# Fitting an antibody Fv to very short patch repair endonuclease

This site on very short patch repair endonuclease from Pseudomonadota posed a mixed chemical problem. A loop rich in proline and cysteine lay near a hydrophobic strand and highly charged helices, so a binder had to cover nonpolar surface while accommodating charges of both signs.

Target: MSDTLTKTQRSERMGRIKHKDTKPEMKVRKLVHGMGYRYRLHKVNLPGKPDLVFSSRKKIIFVHGCFWHRHPDPCCKLARLPKSKIDFWLPKLEGNRKRDEENLRRLNASGWDVLVVWECEIKDKERLKAHIKEFLE

Starting Fv: VH: EVQLVQSGAEVKKPGASVKVSCKASGYGFTRSAVHWVRQAPGQGLEWIGYIDLLHDKITYARKFQGRVTMTADTSTSTVYMELSSLRSEDTAVYYCARKDFATPIIFEYWGQGTLVTVSS VL: DVQVTQSPSSLSASVGDRVTITCRSSQSLYDSDERHFLSWYLHKPGKAPQLLIYEISNRASGVPDRFSGSGSGTDFTLTISSLQPEDFATYYCQQLSSKGSTFGQGTKVEIK

Here is the predicted structure of the unmutated complex.
Amino acid sequence: MSDTLTKTQRSERMGRIKHKDTKPEMKVRKLVHGMGYRYRLHKVNLPGKPDLVFSSRKKIIFVHGCFWHRHPDPCCKLARLPKSKIDFWLPKLEGNRKRDEENLRRLNASGWDVLVVWECEIKDKERLKAHIKEFLE
Amino acid sequence: EVQLVQSGAEVKKPGASVKVSCKASGYGFTRSAVHWVRQAPGQGLEWIGYIDLLHDKITYARKFQGRVTMTADTSTSTVYMELSSLRSEDTAVYYCARKDFATPIIFEYWGQGTLVTVSS
Amino acid sequence: DVQVTQSPSSLSASVGDRVTITCRSSQSLYDSDERHFLSWYLHKPGKAPQLLIYEISNRASGVPDRFSGSGSGTDFTLTISSLQPEDFATYYCQQLSSKGSTFGQGTKVEIK
Repeated sequence: MSDTLTKTQRSERMGRIKHKDTKPEMKVRKLVHGMGYRYRLHKVNLPGKPDLVFSSRKKIIFVHGCFWHRHPDPCCKLARLPKSKIDFWLPKLEGNRKRDEENLRRLNASGWDVLVVWECEIKDKERLKAHIKEFLE
Repeated sequence: EVQLVQSGAEVKKPGASVKVSCKASGYGFTRSAVHWVRQAPGQGLEWIGYIDLLHDKITYARKFQGRVTMTADTSTSTVYMELSSLRSEDTAVYYCARKDFATPIIFEYWGQGTLVTVSS
Repeated sequence: DVQVTQSPSSLSASVGDRVTITCRSSQSLYDSDERHFLSWYLHKPGKAPQLLIYEISNRASGVPDRFSGSGSGTDFTLTISSLQPEDFATYYCQQLSSKGSTFGQGTKVEIK
């Protein structure tokens, strides 16, 4: 049941979000699809509503925006705080980060392996493919 | 789970070089950076530099620039730190520590340490 | 280069005491041009350093809740709410950025 998205349903889902093809999650879904892996769109009952769910492999991929989820990479320019209004931004972004950590904790406790793909990683498609293959295999 | 296993203790004479290895286990070696930190007797922790496998970048602390070289062998998931022109002041325990760029956790995993003794 | 300075350099305390260690950076860690991470470690002779707190206030896995971190900008604090026998050690703060890392000089916590 958890892997029952038909080829047609998956194609229709991709088509309906094609006007958002530039969104990070859509780029990763297209990449993973082109690699030949079967996945489901998120499941309502999973913590954090994962972007890609690989039920038979017990694996999950999240696609995170670097700013909103505070990419923990000191070289990531997209994750930098604005120079102004830090008192406004930091609590909001920290709240997102803490929720992400709790979601990952809950998923791991339920036996899921989780990979986070960051927005800034998507431009290097060959490196991203290698990371995804290593994770899924 | 990440584990870092370092090479054994070494005794060197002044002017020689030492090469310490740090073998990582677990997946994601090429998505990480390995940092080197030392502690000389009676002193605090001192950062030496890192090799960043995700961004293909190597950075050394100014104090060690010109004397330290860091390399990696991805086929064995091993990082090396070589320190040249050794002096008695380089006697220390040398640690490797790993940064995974997917989490905000800094240096959760450390090698067991390698004692390097420089004496004549 | 960002430097971090700890205070005090040493202190004596009894089991059950509340201990506070401060760390001051030479520049704000909320610089929009460079992302900075601040962490705290416990170090005992003959053992590798142990991460206690990452990113200012988050406890590492397995670290007891008597350890807490706080602070912002240039001023950061590690607090041990009720000191235990295993807590006598040297404590370090650390900053990390894309340019590398620096450690504070350490704070030795000794039994009174």

All structures and outcomes here came from computed predictions, not measurements. Numbering runs sequentially along each chain. Antibody residues are marked heavy-chain or light-chain, and unmarked residues belong to the target.

## Heavy-chain R31S and D56Y

In the starting design, heavy-chain Arg31 in CDR-H1 lay against His131 and hydrogen-bonded to it, while heavy-chain Asp56 in CDR-H2 grazed Arg127. The mutant was expected to reduce affinity and was dropped. It could not be placed reliably on the target, leaving no contacts to interpret.

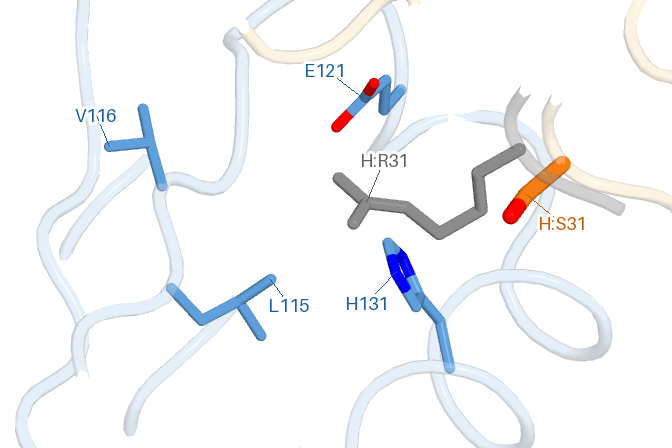
Heavy-chain R31S near Val116, Glu121 and His131, with the old side chain gray, the new one orange and target residues blue. Dashes in these pictures mark polar contacts in a single prediction; the description keeps to bonds found in a majority of the models.

## Heavy-chain Y27F

Heavy-chain Tyr27 in CDR-H1 rested against Glu134. Removing its hydroxyl was predicted to be advantageous, and this mutant became the running best. The phenylalanine reached Leu115, His131 and Phe135 as well, suggesting that a less polar ring settled more readily into that partly hydrophobic patch.

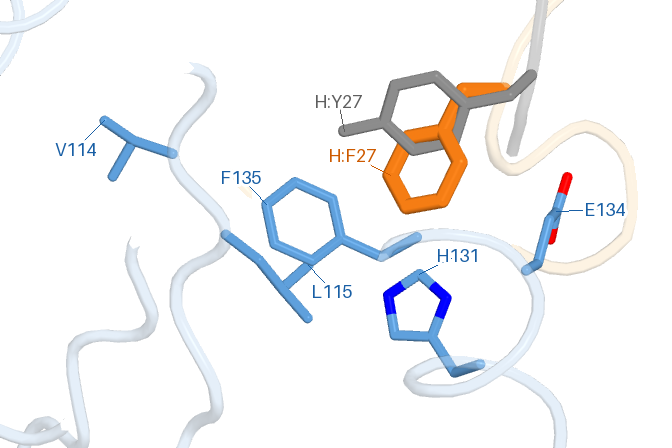
Heavy-chain Y27F with Leu115, His131, Glu134 and Phe135.

## Heavy-chain D52N and E108M

Neither heavy-chain Asp52 in CDR-H2 nor heavy-chain Glu108 in CDR-H3 had a stable target contact. The pair of swaps was expected to enhance affinity and was carried forward. The asparagine hydrogen-bonded to Asp73 and touched Cys75, while the methionine found no partner. Removing a negative charge near Asp73 plausibly helped, although neither swap was tested alone.

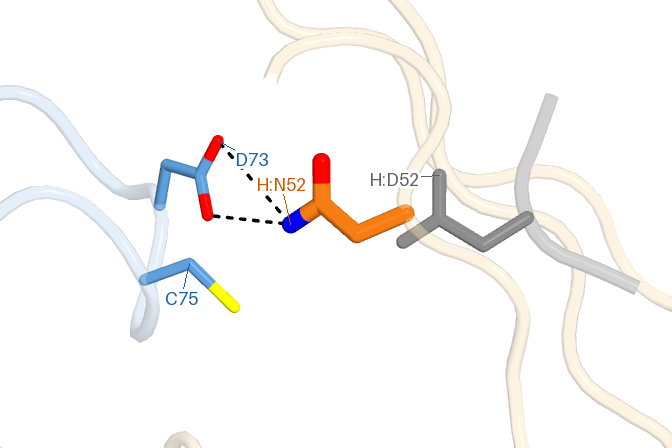
Heavy-chain D52N with Asp73 and Cys75.

## Heavy-chain R31G and T103V, light-chain D33S

Heavy-chain Arg31 now engaged His131, Glu121 and the Val116 backbone. Heavy-chain Thr103 touched Leu104, and the backbone of light-chain Asp33 bonded to Arg80. Together the swaps were predicted to be damaging. Valine and serine preserved their predecessors' contacts, but glycine only brushed His131, making the missing arginine side chain the likeliest cause.

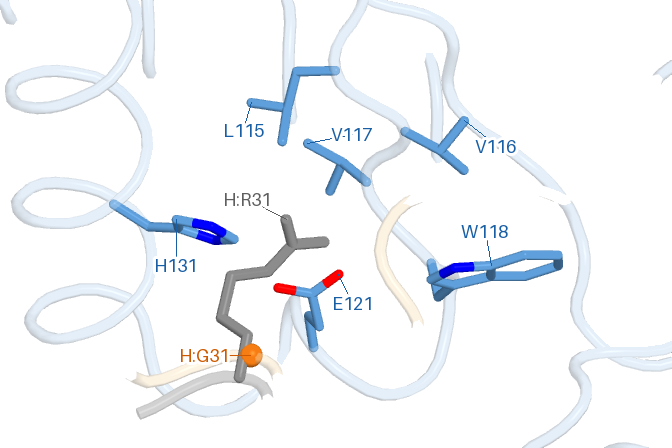
Heavy-chain R31G with Val116, Glu121 and His131.

## Heavy-chain N52R, L53A and A102Y

Heavy-chain Asn52 contacted Asp73 and Cys75, while the backbones of heavy-chain Leu53 and heavy-chain Ala102 bonded to Arg127 and Val116, respectively. This combination was expected to reduce affinity. Arginine formed a salt bridge with Asp73 and tyrosine kept the Val116 bond, but alanine lost Arg127. Heavy-chain His55 also let go of Asp73 and Cys75, perhaps crowded by the arginine.

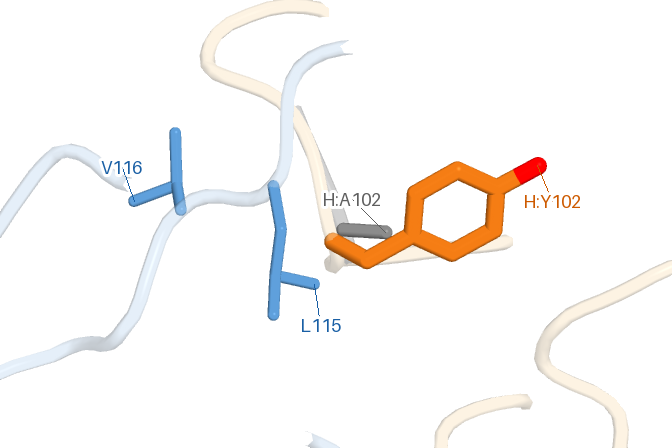
Heavy-chain A102Y with Leu115 and Val116.

## Light-chain K99S

Light-chain Lys99 in CDR-L3 had no lasting contact with the target. Its swap was predicted to be tolerated without benefit, so the running best stood. Serine was equally uninvolved, and the loss of a salt bridge between light-chain Glu34 and Arg80 had no apparent cost.

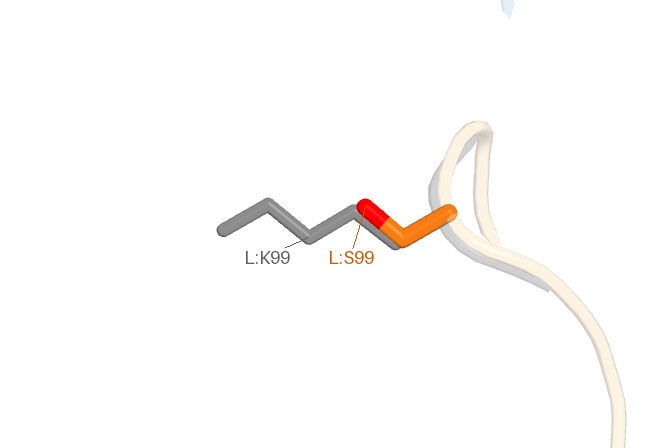
Light-chain K99S, with no target residue close enough to draw.

## Heavy-chain F27Y, A33M and K99F

Heavy-chain Phe27 lay against Leu115, Glu134 and Phe135, heavy-chain Ala33 had no steady partner, and heavy-chain Lys99 skimmed Pro72. Predicted to be advantageous, this mutant became the running best.

The methionine reached Pro74, the restored tyrosine kept only Glu134, and the new phenylalanine made no stable contact. Elsewhere, heavy-chain His55 gained Cys120 and light-chain Glu55 paired with Arg70, though some hydrogen bonds disappeared. Better coverage of the proline-rich loop may have outweighed the losses, but no swap could be credited individually.

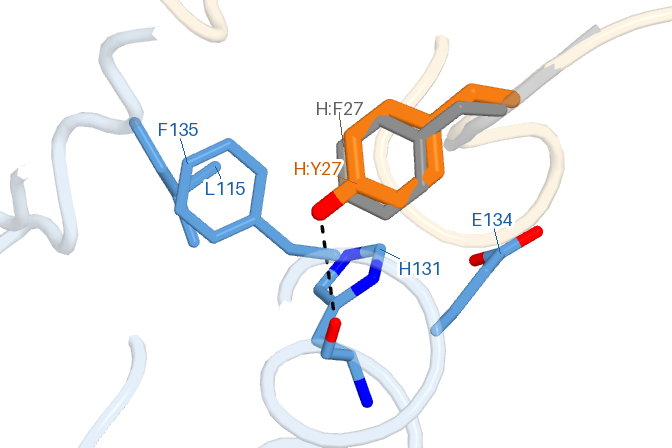
Heavy-chain F27Y with Leu115, His131, Glu134 and Phe135.

## Light-chain R35L and F37M

In CDR-L1, light-chain Arg35 bonded to the His71 backbone near the like-charged Arg70, and light-chain Phe37 covered Pro72, Asp73 and Pro74. Predicted affinity hardly moved, and the swaps were not kept. Leucine met Pro74, Ala79 and Arg80, whereas methionine disengaged. New packing and relief from repulsion may have balanced the lost contacts.

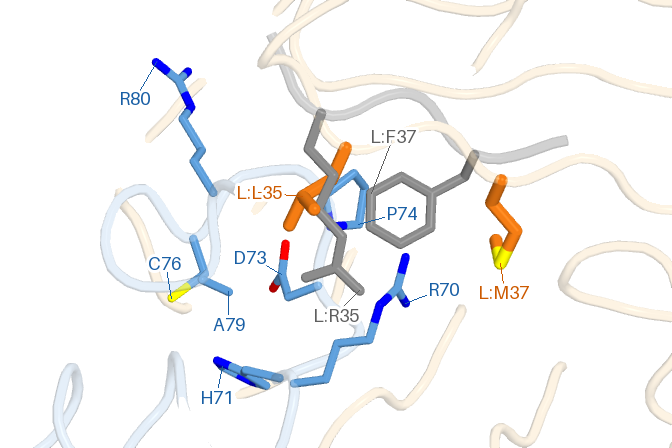
Light-chain R35L and F37M with Arg70, His71, Pro74, Ala79 and Arg80.

## Heavy-chain D56K, light-chain Y54A

Heavy-chain Asp56 formed a salt bridge with Arg127, and light-chain Tyr54 in the framework bonded to the Pro72 backbone. The mutant was predicted to be tolerated but was not adopted. Both interactions vanished, and lysine put a positive charge beside Arg127. A regained bond from heavy-chain His55 to Asp73 may have compensated.

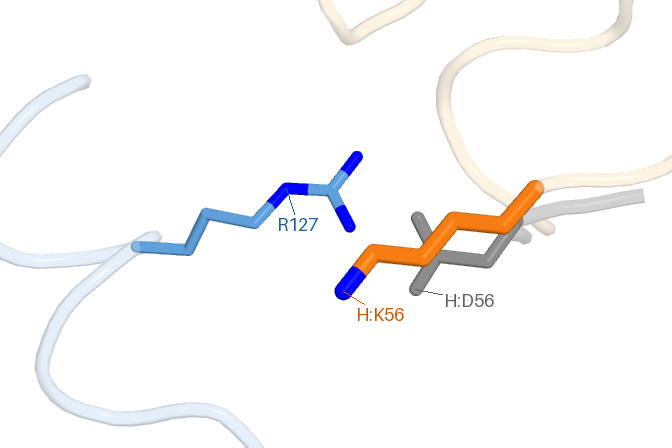
Heavy-chain D56K with Arg127.

## Heavy-chain N52K, D56E and F101V

Heavy-chain Asn52 held Asp73 and Cys75, and heavy-chain Asp56 paired with Arg127. Heavy-chain Phe101 in CDR-H3 spanned Pro72 to Pro74, its backbone bonding to Trp118. These swaps were predicted to be damaging.

Lysine formed a salt bridge with Asp73, but the glutamate and the neighboring CDR-H2 backbone lost Arg127. Valine touched Asp73 and made a backbone bond to His71, missing both prolines. Either a displaced CDR-H2 or thinner loop coverage could have been responsible.

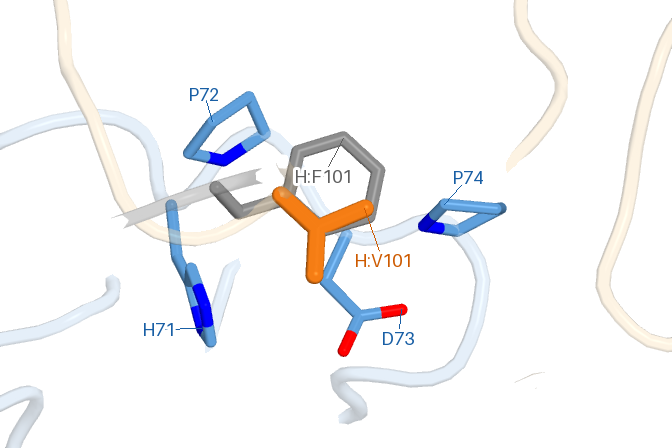
Heavy-chain F101V with His71, Pro72, Asp73 and Pro74.

## Heavy-chain R31I and M33Y, light-chain Y54L

Heavy-chain Arg31 engaged Val116, Glu121 and His131, heavy-chain Met33 touched Pro74, and light-chain Tyr54 bonded to Pro72. The mutant was expected to leave affinity about level, and the running best stayed. Isoleucine lay against Arg127 and His131, the new tyrosine retained Pro74, and leucine grazed Pro72. Nonpolar packing apparently could stand in for the arginine's polar bonds.

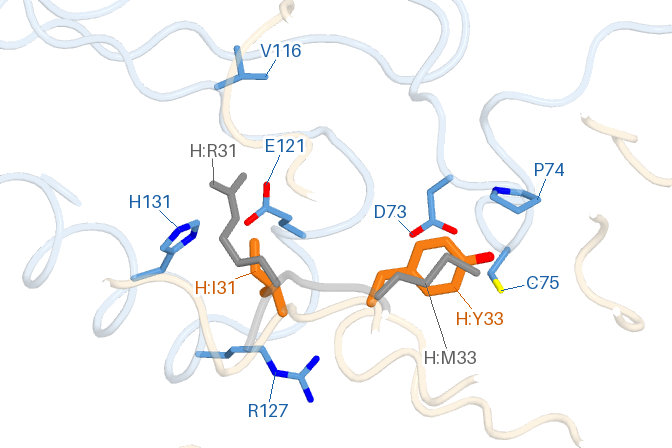
Heavy-chain R31I and M33Y with Pro74, Glu121, Arg127 and His131.

## Light-chain E34S

Light-chain Glu34 in CDR-L1 made a salt bridge with Arg80. The swap was predicted to be neutral and was left behind. Serine scarcely reached Arg80, suggesting that the ion pair contributed little, as is common where water competes for charges.

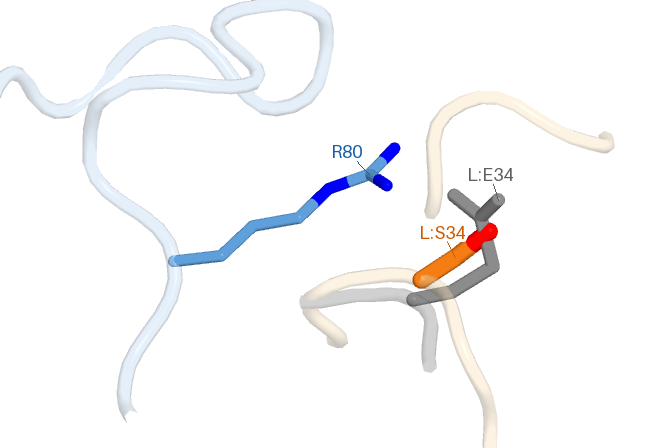
Light-chain E34S with Arg80.

## Heavy-chain F101L, light-chain F37H

Both phenylalanines covered Pro72, Asp73 and Pro74. Replacing them was predicted to be tolerated, without displacing the running best. Leucine retained Pro72 and Asp73, while histidine touched both prolines and bonded to the Pro72 backbone. Between them, they probably kept the loop adequately covered.

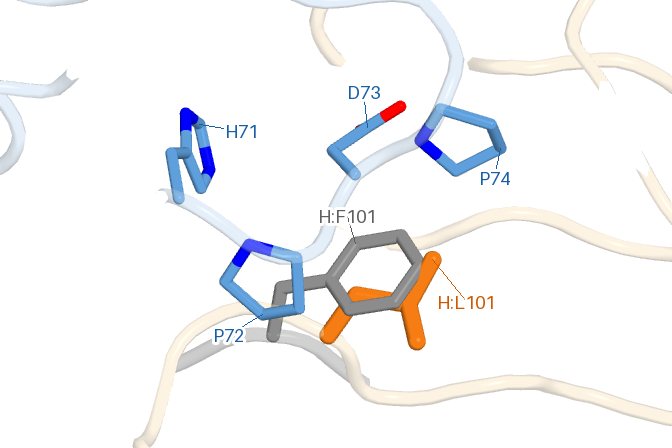
Heavy-chain F101L with His71, Pro72, Asp73 and Pro74.

## Heavy-chain D56E

Heavy-chain Asp56 was paired with Arg127. No real change in affinity was expected from lengthening it, so the aspartate stayed. Glutamate preserved the salt bridge, and the result implied that this swap alone did not explain the predicted damage when it accompanied heavy-chain N52K and F101V.

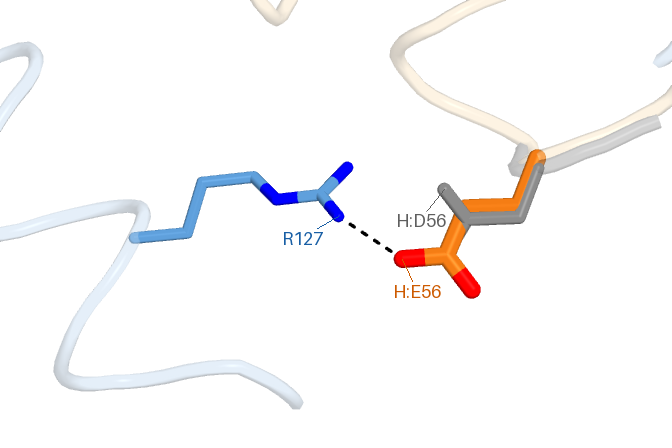
Heavy-chain D56E with Arg127.

## Heavy-chain A102P and P104A

Heavy-chain Ala102 shared a backbone hydrogen bond with Val116, and heavy-chain Pro104 sat against Asp100, Glu101 and Val116. The swaps were predicted to be tolerated but were not retained. The new proline, lacking an amide hydrogen, only brushed Val116 and Trp118, while the new alanine met Arg97. The contacts did not explain why these losses cost so little.

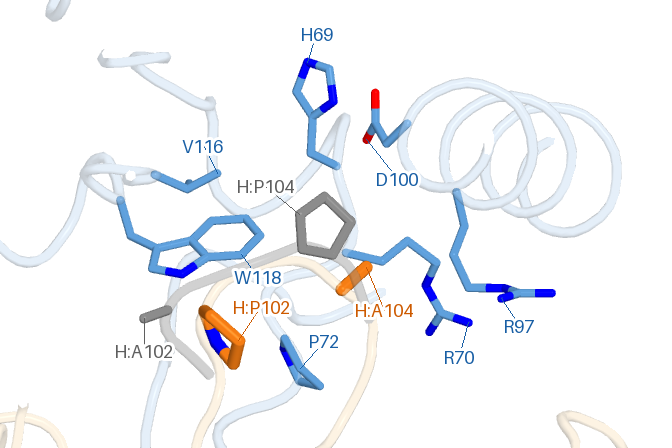
Heavy-chain A102P and P104A with Arg97, Asp100, Val116 and Trp118.

## Heavy-chain R31Q, light-chain F37L

Heavy-chain Arg31 contacted Val116, Glu121 and His131, and light-chain Phe37 spanned Pro72 to Pro74. Expected affinity was similar to that of the running best, which remained in place. Glutamine kept only His131 and leucine only Pro74, again suggesting that reaching His131 mattered more than the arginine's charge.

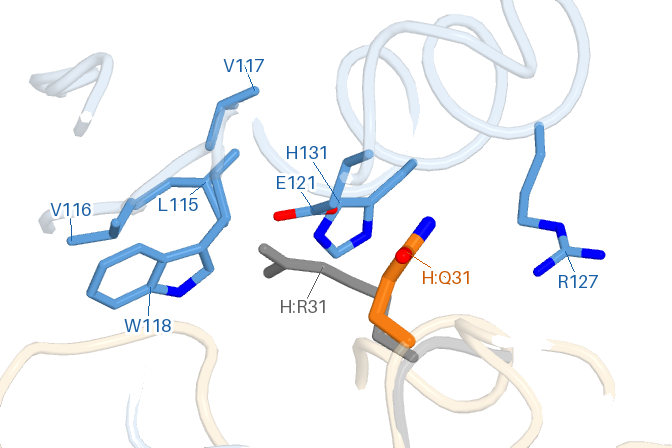
Heavy-chain R31Q with Val116, Glu121, Arg127 and His131.

## Heavy-chain I105R

Heavy-chain Ile105 in CDR-H3 leaned on the helix at Glu101 and Leu104. The prediction was neutral, and the swap was not taken forward. Arginine gave up that packing and approached the target's own Arg105. New hydrogen bonds, from heavy-chain His55 to Asp73 and light-chain Tyr54 to Glu101, may have offset the repulsion.

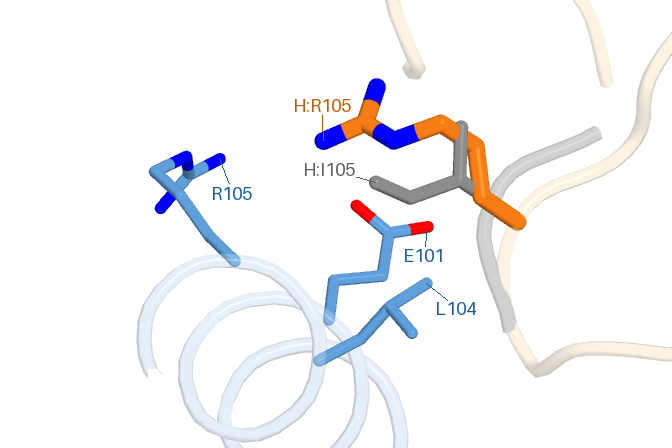
Heavy-chain I105R with the target's Glu101, Leu104 and Arg105.

## The resulting Fv: heavy-chain A33M, D52N, K99F and E108M

The overall best came from the heavy-chain F27Y, A33M and K99F mutant and was predicted to be far better than the start. Heavy-chain position 27 had returned to tyrosine, and the light chain was unchanged.

Final Fv: VH: EVQLVQSGAEVKKPGASVKVSCKASGYGFTRSMVHWVRQAPGQGLEWIGYINLLHDKITYARKFQGRVTMTADTSTSTVYMELSSLRSEDTAVYYCARFDFATPIIFMYWGQGTLVTVSS VL: DVQVTQSPSSLSASVGDRVTITCRSSQSLYDSDERHFLSWYLHKPGKAPQLLIYEISNRASGVPDRFSGSGSGTDFTLTISSLQPEDFATYYCQQLSSKGSTFGQGTKVEIK

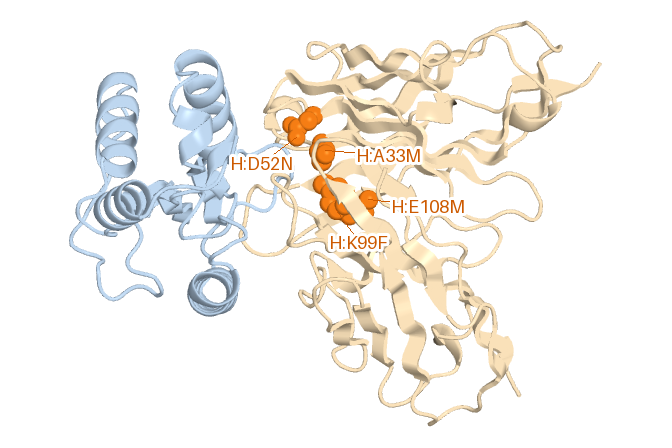
The final complex, with the target pale blue, the binder pale orange and side chains that differ from the start as orange spheres.

## What the predictions favored

The predictions favored covering the target loop from Pro72 to Cys75 with both chains. Methionine or tyrosine served at heavy-chain 33, and phenylalanine or leucine at heavy-chain 101, while light-chain 37 accepted several sizeable side chains. Heavy-chain 52 appeared to suit a compact, neutral partner for Asp73, such as asparagine.

Beyond that loop, heavy-chain 31 seemed to need enough side chain to reach His131, which arginine, isoleucine and glutamine all supplied. Backbone bonds from CDR-H2 to Arg127 looked worth preserving, whereas the salt bridges of heavy-chain Asp56 and light-chain Glu34 appeared dispensable. Phenylalanine at heavy-chain 27 was the only swap favored in isolation, although the best design lacked it. Heavy-chain Phe99 and heavy-chain Met108 accompanied gains without steady contacts, so their roles remained uncertain.

The choices to avoid, all inferred from combined swaps, were glycine or serine at heavy-chain 31, valine at heavy-chain 101, and long cations at heavy-chain 52, even though those formed a salt bridge with Asp73.